A binder to this site on a bacterial DUF4180 domain-containing protein has two kinds of chemistry to satisfy. Helices offer nonpolar and aromatic surface to cover, while the adjoining loops carry charged side chains and backbone groups that need polar partners.

Target sequence: MTGSAQHIAGHSVYILDSDGPAIGSERDATDLISEAAGTDAQMIAIPTARLDPSFLDLSTRMAGLFVEKLQTYGWRLAFLGDISDHLNRSGALTDWVREVNKGRSPWFVADRSELSAKLEAEG

Starting nanobody (VHH) sequence: EVQLVESGGGQVETGGSLRLSCQASGSVSRIFEMAWFRQRPGKEREFVATIYKADDFKTYGSSVKGRFTISRDNAKSTVYLQMNSLKPEDTAVYYCYARTFFSSSWGQGTQVTVSS

Predicted starting complex, target first:
Amino acid sequence: MTGSAQHIAGHSVYILDSDGPAIGSERDATDLISEAAGTDAQMIAIPTARLDPSFLDLSTRMAGLFVEKLQTYGWRLAFLGDISDHLNRSGALTDWVREVNKGRSPWFVADRSELSAKLEAEG
Amino acid sequence: EVQLVESGGGQVETGGSLRLSCQASGSVSRIFEMAWFRQRPGKEREFVATIYKADDFKTYGSSVKGRFTISRDNAKSTVYLQMNSLKPEDTAVYYCYARTFFSSSWGQGTQVTVSS
Repeated sequence: MTGSAQHIAGHSVYILDSDGPAIGSERDATDLISEAAGTDAQMIAIPTARLDPSFLDLSTRMAGLFVEKLQTYGWRLAFLGDISDHLNRSGALTDWVREVNKGRSPWFVADRSELSAKLEAEG
Repeated sequence: EVQLVESGGGQVETGGSLRLSCQASGSVSRIFEMAWFRQRPGKEREFVATIYKADDFKTYGSSVKGRFTISRDNAKSTVYLQMNSLKPEDTAVYYCYARTFFSSSWGQGTQVTVSS
């Protein structure tokens, strides 16, 4: 996987490139954790364009298992991109995204500007 | 918060070995990973090695892989960096690093000098 640590709102964030192989497996989570560990990042940000097409289908358990893996190693996680189509098709996903966005991780935001605003609001 | 204190730096000849230690104090139960970074003269800080609390998952920078070993003693809240087959290009200030969910902490650094 390819990404880079970047400063957003005073935080170091490891942001994956938008182009690349689909991501969603627990092995992908482990590879990502390894790459982010080589940086001083506090948060990992994944463009939604990188996600496996079934990632946000909650019945697959892909998102839940992936997020749990990152949390086990103490990583905050943000997904960057428009997921309106997925939200329109699933009330369960809509509810989950609403609830997680009230917490500390994971976050679903439309772009880097929204991520920056959310980090600034945190303090 | 977490405070980190490095020790074990010094001078050594090419081919020699040194062992660095880093003791954590404060909110140590919140630490997910501890790592070593280094800053060579005129260079940016670079990754050396990391170890995770959960399962001893370890990774190494490519320039040190096979020569350096990271380990920890949880009872002492201490991580170690065993540096073998040292080269002049390993000369740097070595920094201990600890990451919690919301923050990170850095030690003051310890100088390692490898002479020709």

Residues are numbered sequentially along each chain, not by an antibody scheme. All structures and effects described here were computed, and none was verified by measurement.

At the start, the binder's CDR2 lay against target Ile33, Ser34, Ala37 and Tyr73, while CDR3 reached the target loops around Gln42, Gly74 and Arg76. Each mutant was made from the template, meaning the best design up to that point.

## Phe57Pro

With Phe57Pro in CDR2, the binder was predicted to bind worse. Phenylalanine had rested against target Ile33, Ser34 and Tyr73, whereas proline reached only Tyr73, and binder Phe37, Asp55 and Thr59 also lost packing. Proline restricts the backbone and may have distorted the loop. The starting design remained the template.

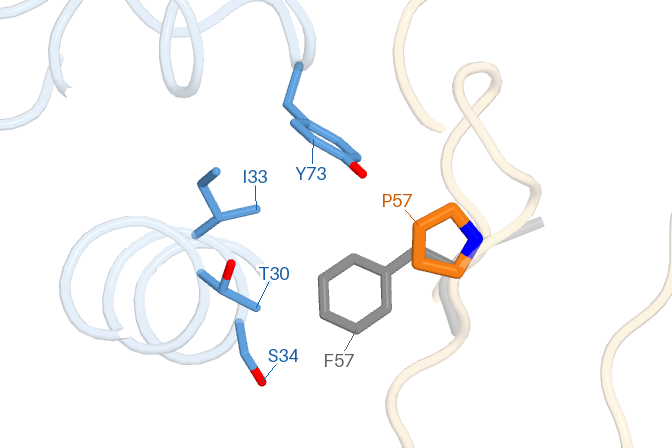
Phe57Pro beside target Thr30, Ile33, Ser34 and Tyr73, with the old side chain gray, the new one orange and target residues blue. Only one of the repeated predictions is pictured each time, with dashes for its possible hydrogen bonds; the discussion ignores those that don't recur across predictions.

## Phe32Tyr/Thr59Ser

Predicted binding after Phe32Tyr/Thr59Ser was about the same, so the template stood. In CDR1, tyrosine covered target Tyr73 and Gly74 as phenylalanine had, suggesting that the shared ring sufficed. The smaller binder Ser59 only grazed target Ser34, and binder Asp55 lost its packing against target Tyr73.

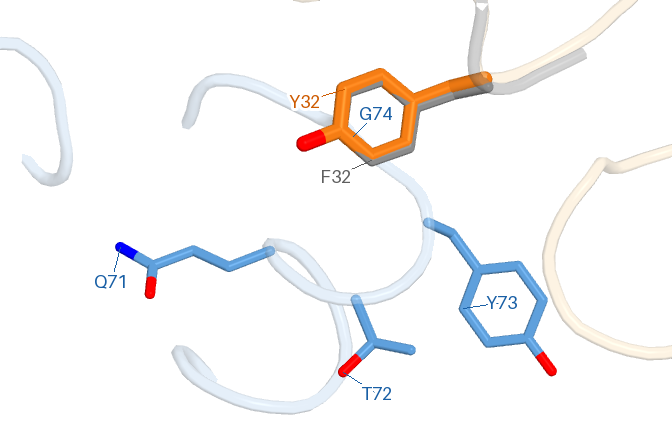
Phe32Tyr beside target Tyr73 and Gly74.

## Phe32Arg/Tyr52Asp

Phe32Arg/Tyr52Asp was expected to weaken the complex greatly and was dropped. In CDR2, Tyr52 had nestled against target Ile33, Ala37 and Tyr73 and hydrogen-bonded to Trp75. The mutant could not be placed reliably. Charged groups probably substituted poorly for aromatic rings on this largely nonpolar patch, though neither replacement could be blamed alone.

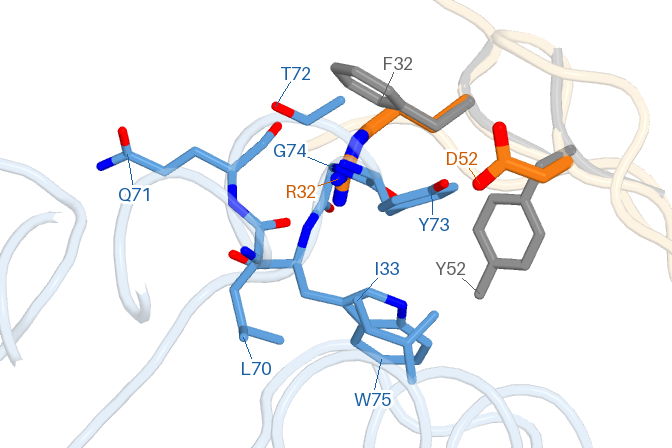
Phe32Arg/Tyr52Asp laid onto the template's pose, near target Ile33, Tyr73, Gly74 and Trp75.

## Ser104Glu

The prediction for Ser104Glu in CDR3 was strongly unfavorable, and the template was kept. Serine had only brushed target Gln42, yet glutamate left the binding geometry uncertain. So faint a contact does not explain the loss, although a longer, charged side chain may have been hard to accommodate.

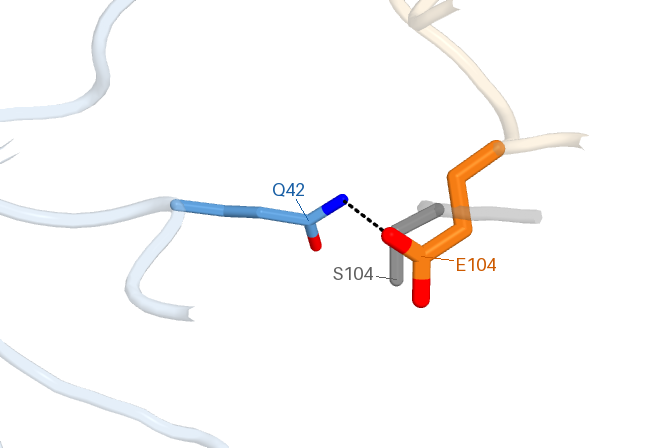
Ser104Glu beside target Gln42.

## Phe57Ser/Phe102Leu

Against the template, Phe57Ser/Phe102Leu was modelled to bind better, and both replacements were carried forward. Leucine in CDR3 preserved the contacts with target Arg76 and Arg104, whose hydrocarbon stems can accept nonpolar partners. Binder Ser57 gave up most of the old ring's packing, and Thr59 no longer leaned on target Ser34.

Meanwhile, binder Ser104 gained a hydrogen bond to target Gln42, and framework Trp106 met target Asp40. These gains may have outweighed the losses, but the credit could not be divided between the replacements.

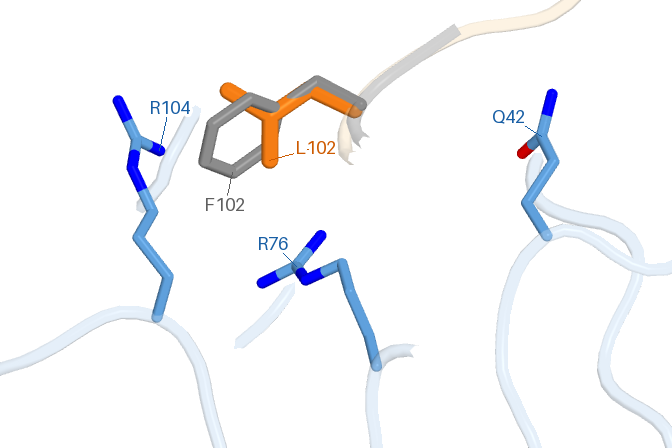
Phe102Leu beside target Gln42, Arg76 and Arg104.

## Tyr52Asn/Phe101Val

With Tyr52Asn/Phe101Val, predicted binding was far worse, and the mutant was discarded. Binder Tyr52 had by now added a hydrogen bond to the backbone of target Ile33, while Phe101 in CDR3 covered target Gly74, Trp75 and Arg76. No dependable pose emerged, perhaps because the shorter side chains could not span those surfaces.

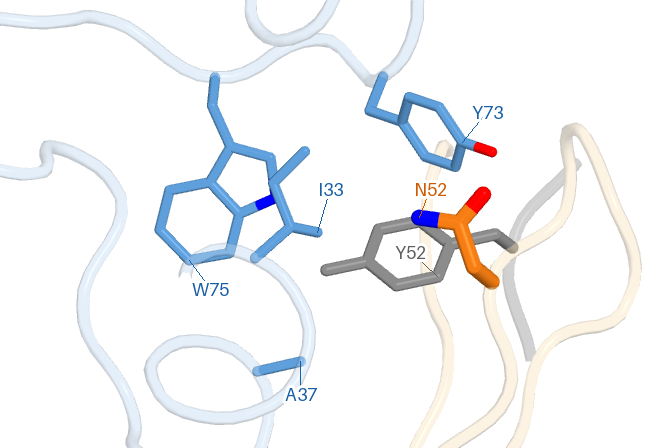
Tyr52Asn beside target Ile33, Ala37, Tyr73 and Trp75.

## Tyr52Pro/Ser57Tyr

Computed binding after Tyr52Pro/Ser57Tyr was much weaker, leaving the template in place. The new contacts could not be read with confidence. Proline has neither the aromatic ring nor the hydroxyl of binder Tyr52, and a tyrosine at position 57, where serine had skimmed target Tyr73, apparently offered no rescue.

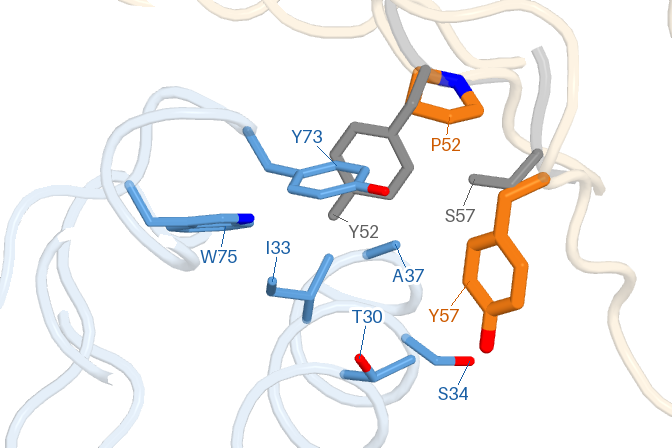
Tyr52Pro/Ser57Tyr laid onto the template's pose, near target Ile33, Ser34, Ala37, Tyr73 and Trp75.

## Ala54Val

Ala54Val was expected to strengthen the complex and entered the template. This CDR2 position touched target Tyr73 both before and after. No new partner appeared, so the likeliest inference is that valine's branched, nonpolar side chain covered the same ring more fully.

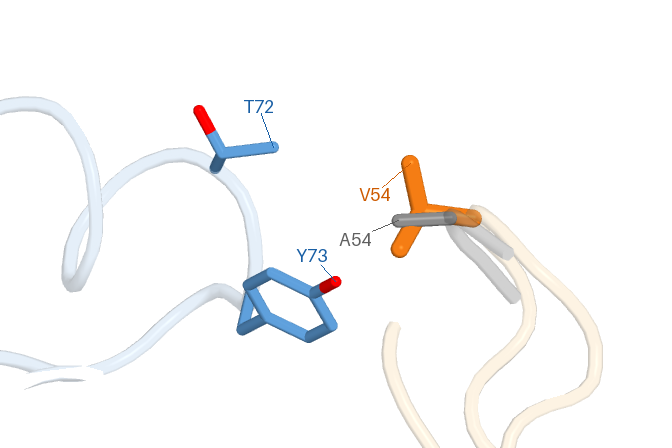
Ala54Val beside target Thr72 and Tyr73.

## Asp56Gly/Ser57Phe

The computed verdict on Asp56Gly/Ser57Phe was strongly unfavorable, and neither replacement was kept. Binder position 56 had no lasting target contact in either form. The restored Phe57 met target Ser34, but binder Thr59 lost its hydrogen bond to that serine, and framework Phe47 left target Ala37. Glycine may have loosened CDR2, though its effect was not isolated.

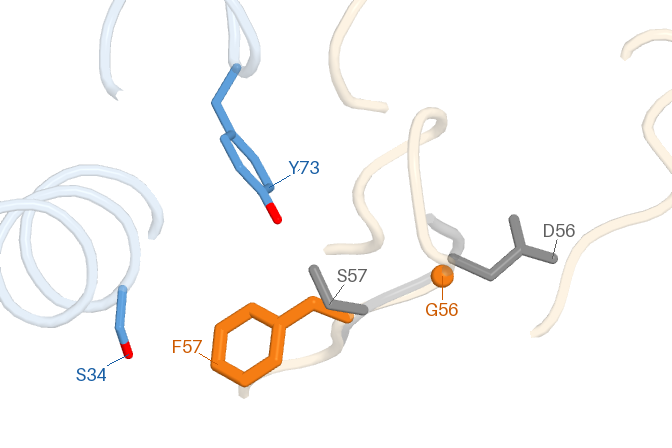
Asp56Gly/Ser57Phe near target Ser34 and Tyr73.

## Glu33Asn/Lys58Thr

Compared with the template, Glu33Asn/Lys58Thr was predicted to bind better, and it became the new template. In CDR1, Glu33 had lightly touched target Ala37 and Trp75, whereas asparagine made no persistent contact. Neither lysine nor threonine at CDR2 position 58 engaged the target steadily. The contacts do not explain the gain, although removing a charge beside nonpolar surface might have helped.

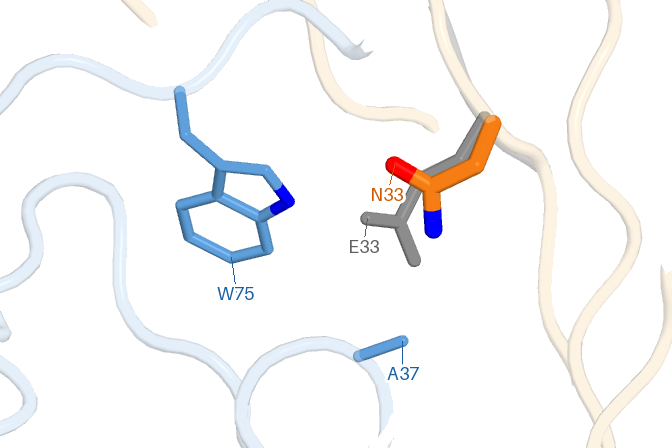
Glu33Asn near target Ala37 and Trp75.

## Phe32Trp/Leu102Thr

With Phe32Trp/Leu102Thr, the binder was modelled to bind worse, and the pair was set aside. Tryptophan still covered target Tyr73 and Gly74. Threonine exchanged leucine's packing against target Arg76 and Arg104 for a backbone hydrogen bond to target Gln42. Framework Phe37 reached target Gly38, but binder Thr50 lost target Ala37 and binder Tyr52 let go of target Ile33, suggesting that the cost extended into CDR2.

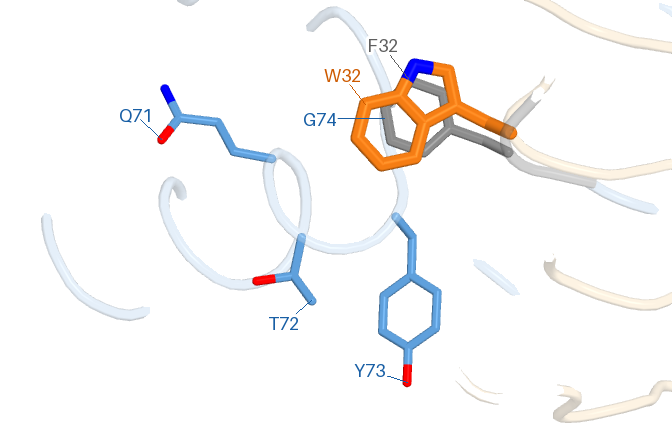
Phe32Trp beside target Tyr73 and Gly74.

## Leu102Phe

Predicted binding after the reversion Leu102Phe was about the same, so leucine stayed. Both side chains lay against target Arg76 and Arg104, suggesting that either hydrophobic shape served. Binder Ser104 lost its hydrogen bond to target Gln42 without evident penalty, a reminder that a visible bond need not be decisive.

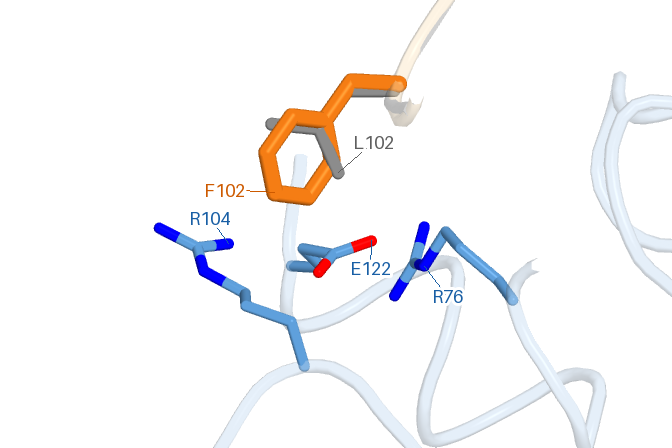
Leu102Phe beside target Arg76, Arg104 and Glu122.

## Tyr97Phe/Arg99Thr

Tyr97Phe/Arg99Thr in CDR3 was expected to weaken the complex severely and was not retained. Binder position 97 stayed in marginal contact with target Asp40. Binder Arg99, however, had hydrogen-bonded to the backbone of target Tyr73 and Gly74 and rested on Trp75, and threonine kept none of this. The pose shifted, and binder Thr50 and Tyr52 lost contacts. Losing arginine's reach and hydrogen-bond donors was the likelier cause, though it was not tested alone.

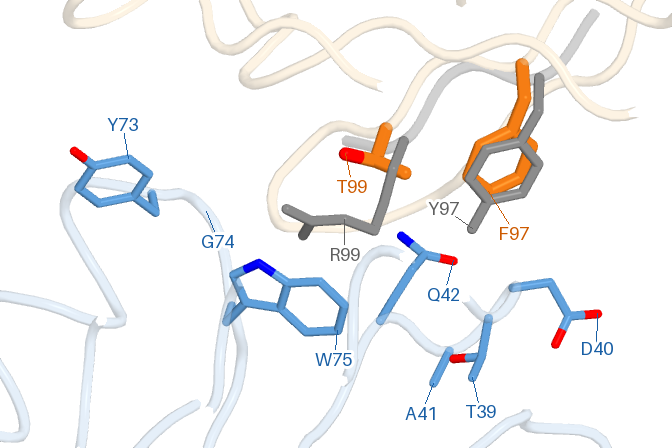
Tyr97Phe/Arg99Thr near target Asp40, Tyr73, Gly74 and Trp75.

## Ser57Phe/Leu102Phe

Ser57Phe/Leu102Phe was predicted to bind about as well as the template, which was retained. Binder Phe57 met target Ser34, binder Phe102 kept the arginine contacts, and the bond from binder Ser104 to target Gln42 disappeared again. This reversed an earlier favorable pair at no clear cost, so that benefit may have depended on the surrounding sequence.

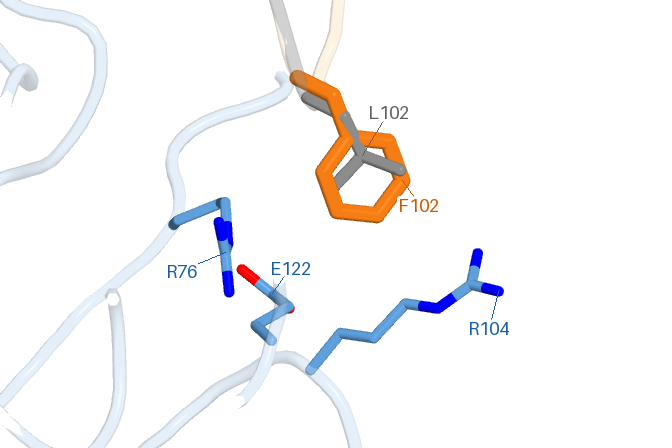
Leu102Phe near target Arg76, Arg104 and Glu122.

## Tyr97Lys

Tyr97Lys was computed to be roughly neutral and was not adopted. Tyrosine had skirted target Asp40 and Ala41, and lysine did likewise while also brushing Thr39. Despite the opposite charges, no salt bridge to target Asp40 appeared. New backbone hydrogen bonds from binder Thr100 and Ser104 to target Gln42 brought no clear net gain.

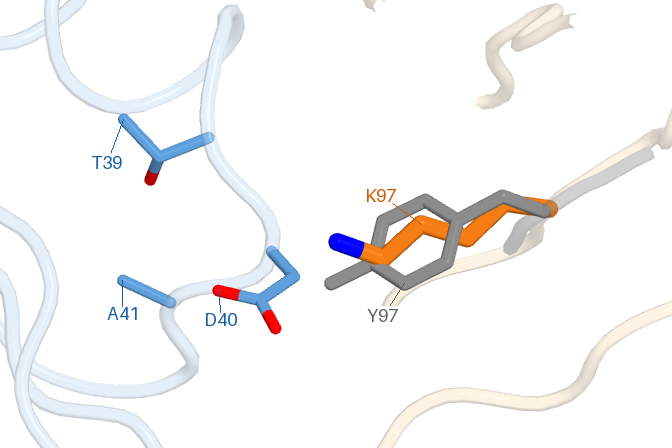
Tyr97Lys beside target Thr39, Asp40 and Ala41.

## Val54Ile/Tyr97Val

With Val54Ile/Tyr97Val, modelled binding was far worse, and the template stood. Isoleucine still touched target Tyr73, while binder Val97 had no stable target partner. Binder Arg99 traded its bond to the target backbone at Tyr73 for one at Thr39. Although binder Phe37 and Phe101 gained contacts, Tyr52 lost target Ala37 and binder Thr59 lost its bond to target Ser34. Either replacement could have unsettled the fit.

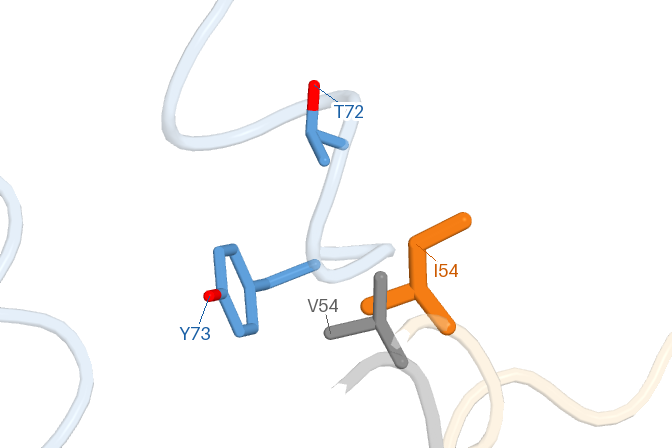
Val54Ile beside target Thr72 and Tyr73.

## Asp55Tyr/Ser57Phe

Predicted binding after Asp55Tyr/Ser57Phe was weaker, so the pair was dropped. Binder Asp55 had hydrogen-bonded to target Tyr73, whereas tyrosine lay against Thr72 and Tyr73 without that bond. Binder Phe57 again met target Ser34, while binder Phe47, Val54 and Ser104 lost contacts. Since Phe57 had been tolerated in another pairing, the lost bond or added bulk at position 55 seemed the likelier cause.

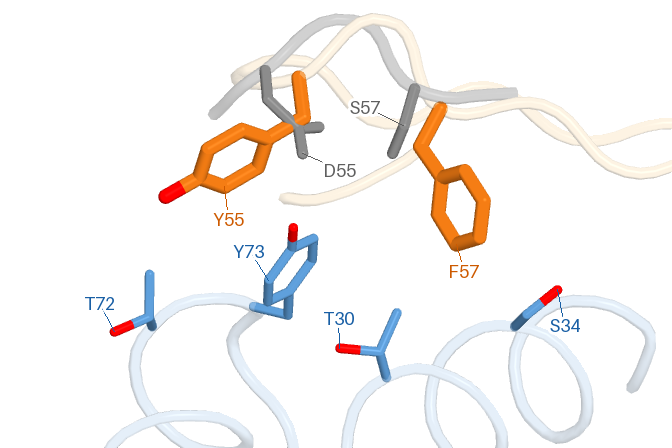
Asp55Tyr/Ser57Phe near target Ser34, Thr72 and Tyr73.

## Thr50Ile

Thr50Ile in CDR2 was expected to weaken the complex, and threonine was kept. Both residues touched target Ala37, but with isoleucine, binder Tyr52 lost its packing against target Ile33 and Ala37 and its bond to the Ile33 backbone. The larger side chain probably displaced the tyrosine, and new contacts from binder Val54 and Arg99 did not compensate.

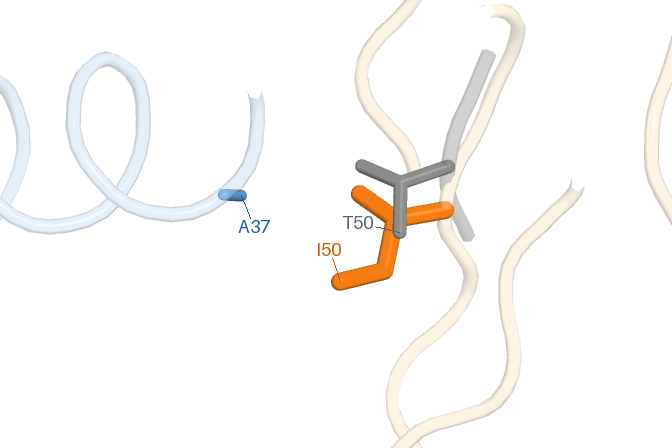
Thr50Ile beside target Ala37.

## What the predictions favor

The best design combined Glu33Asn/Ala54Val/Phe57Ser/Lys58Thr/Phe102Leu. It was predicted to bind far better than the start, with a confidently modelled interface.

Final sequence: EVQLVESGGGQVETGGSLRLSCQASGSVSRIFNMAWFRQRPGKEREFVATIYKVDDSTTYGSSVKGRFTISRDNAKSTVYLQMNSLKPEDTAVYYCYARTFLSSSWGQGTQVTVSS

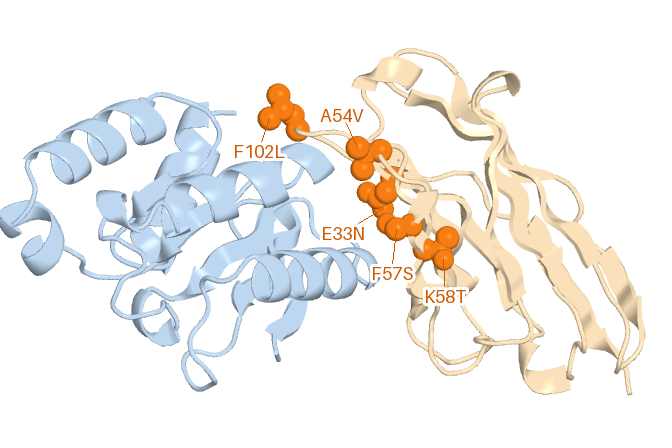
The final complex, with the target pale blue, the binder pale orange and side chains that differ from the start as orange spheres.

The predictions favor a binder that surrounds target Tyr73, with phenylalanine or tyrosine at binder position 32, valine at 54 and a hydrogen-bonding aspartate at 55. Binder Tyr52 appears central, combining helix packing with hydrogen bonds, and is best accompanied by a compact threonine at 50. Framework Phe37 and Phe47 extend the nonpolar cover.

Against the target's loops, the models favor arginine at binder position 99 to reach the backbone, phenylalanine at 101, leucine or phenylalanine at 102 along the target's arginines, and serine at 104. Binder Asn33 and Thr58 are favored as a pair despite lacking steady contacts.

The predictions argue directly against proline at binder position 57, isoleucine at 50 and glutamate at 104. Paired replacements also caution against losing Tyr52, Asp55 or Arg99, placing glycine at 56, or combining Ile54 with Val97 or Trp32 with Thr102. Wherever binder Tyr52 lost part of its hold on the target, added contacts elsewhere failed to make up the predicted loss.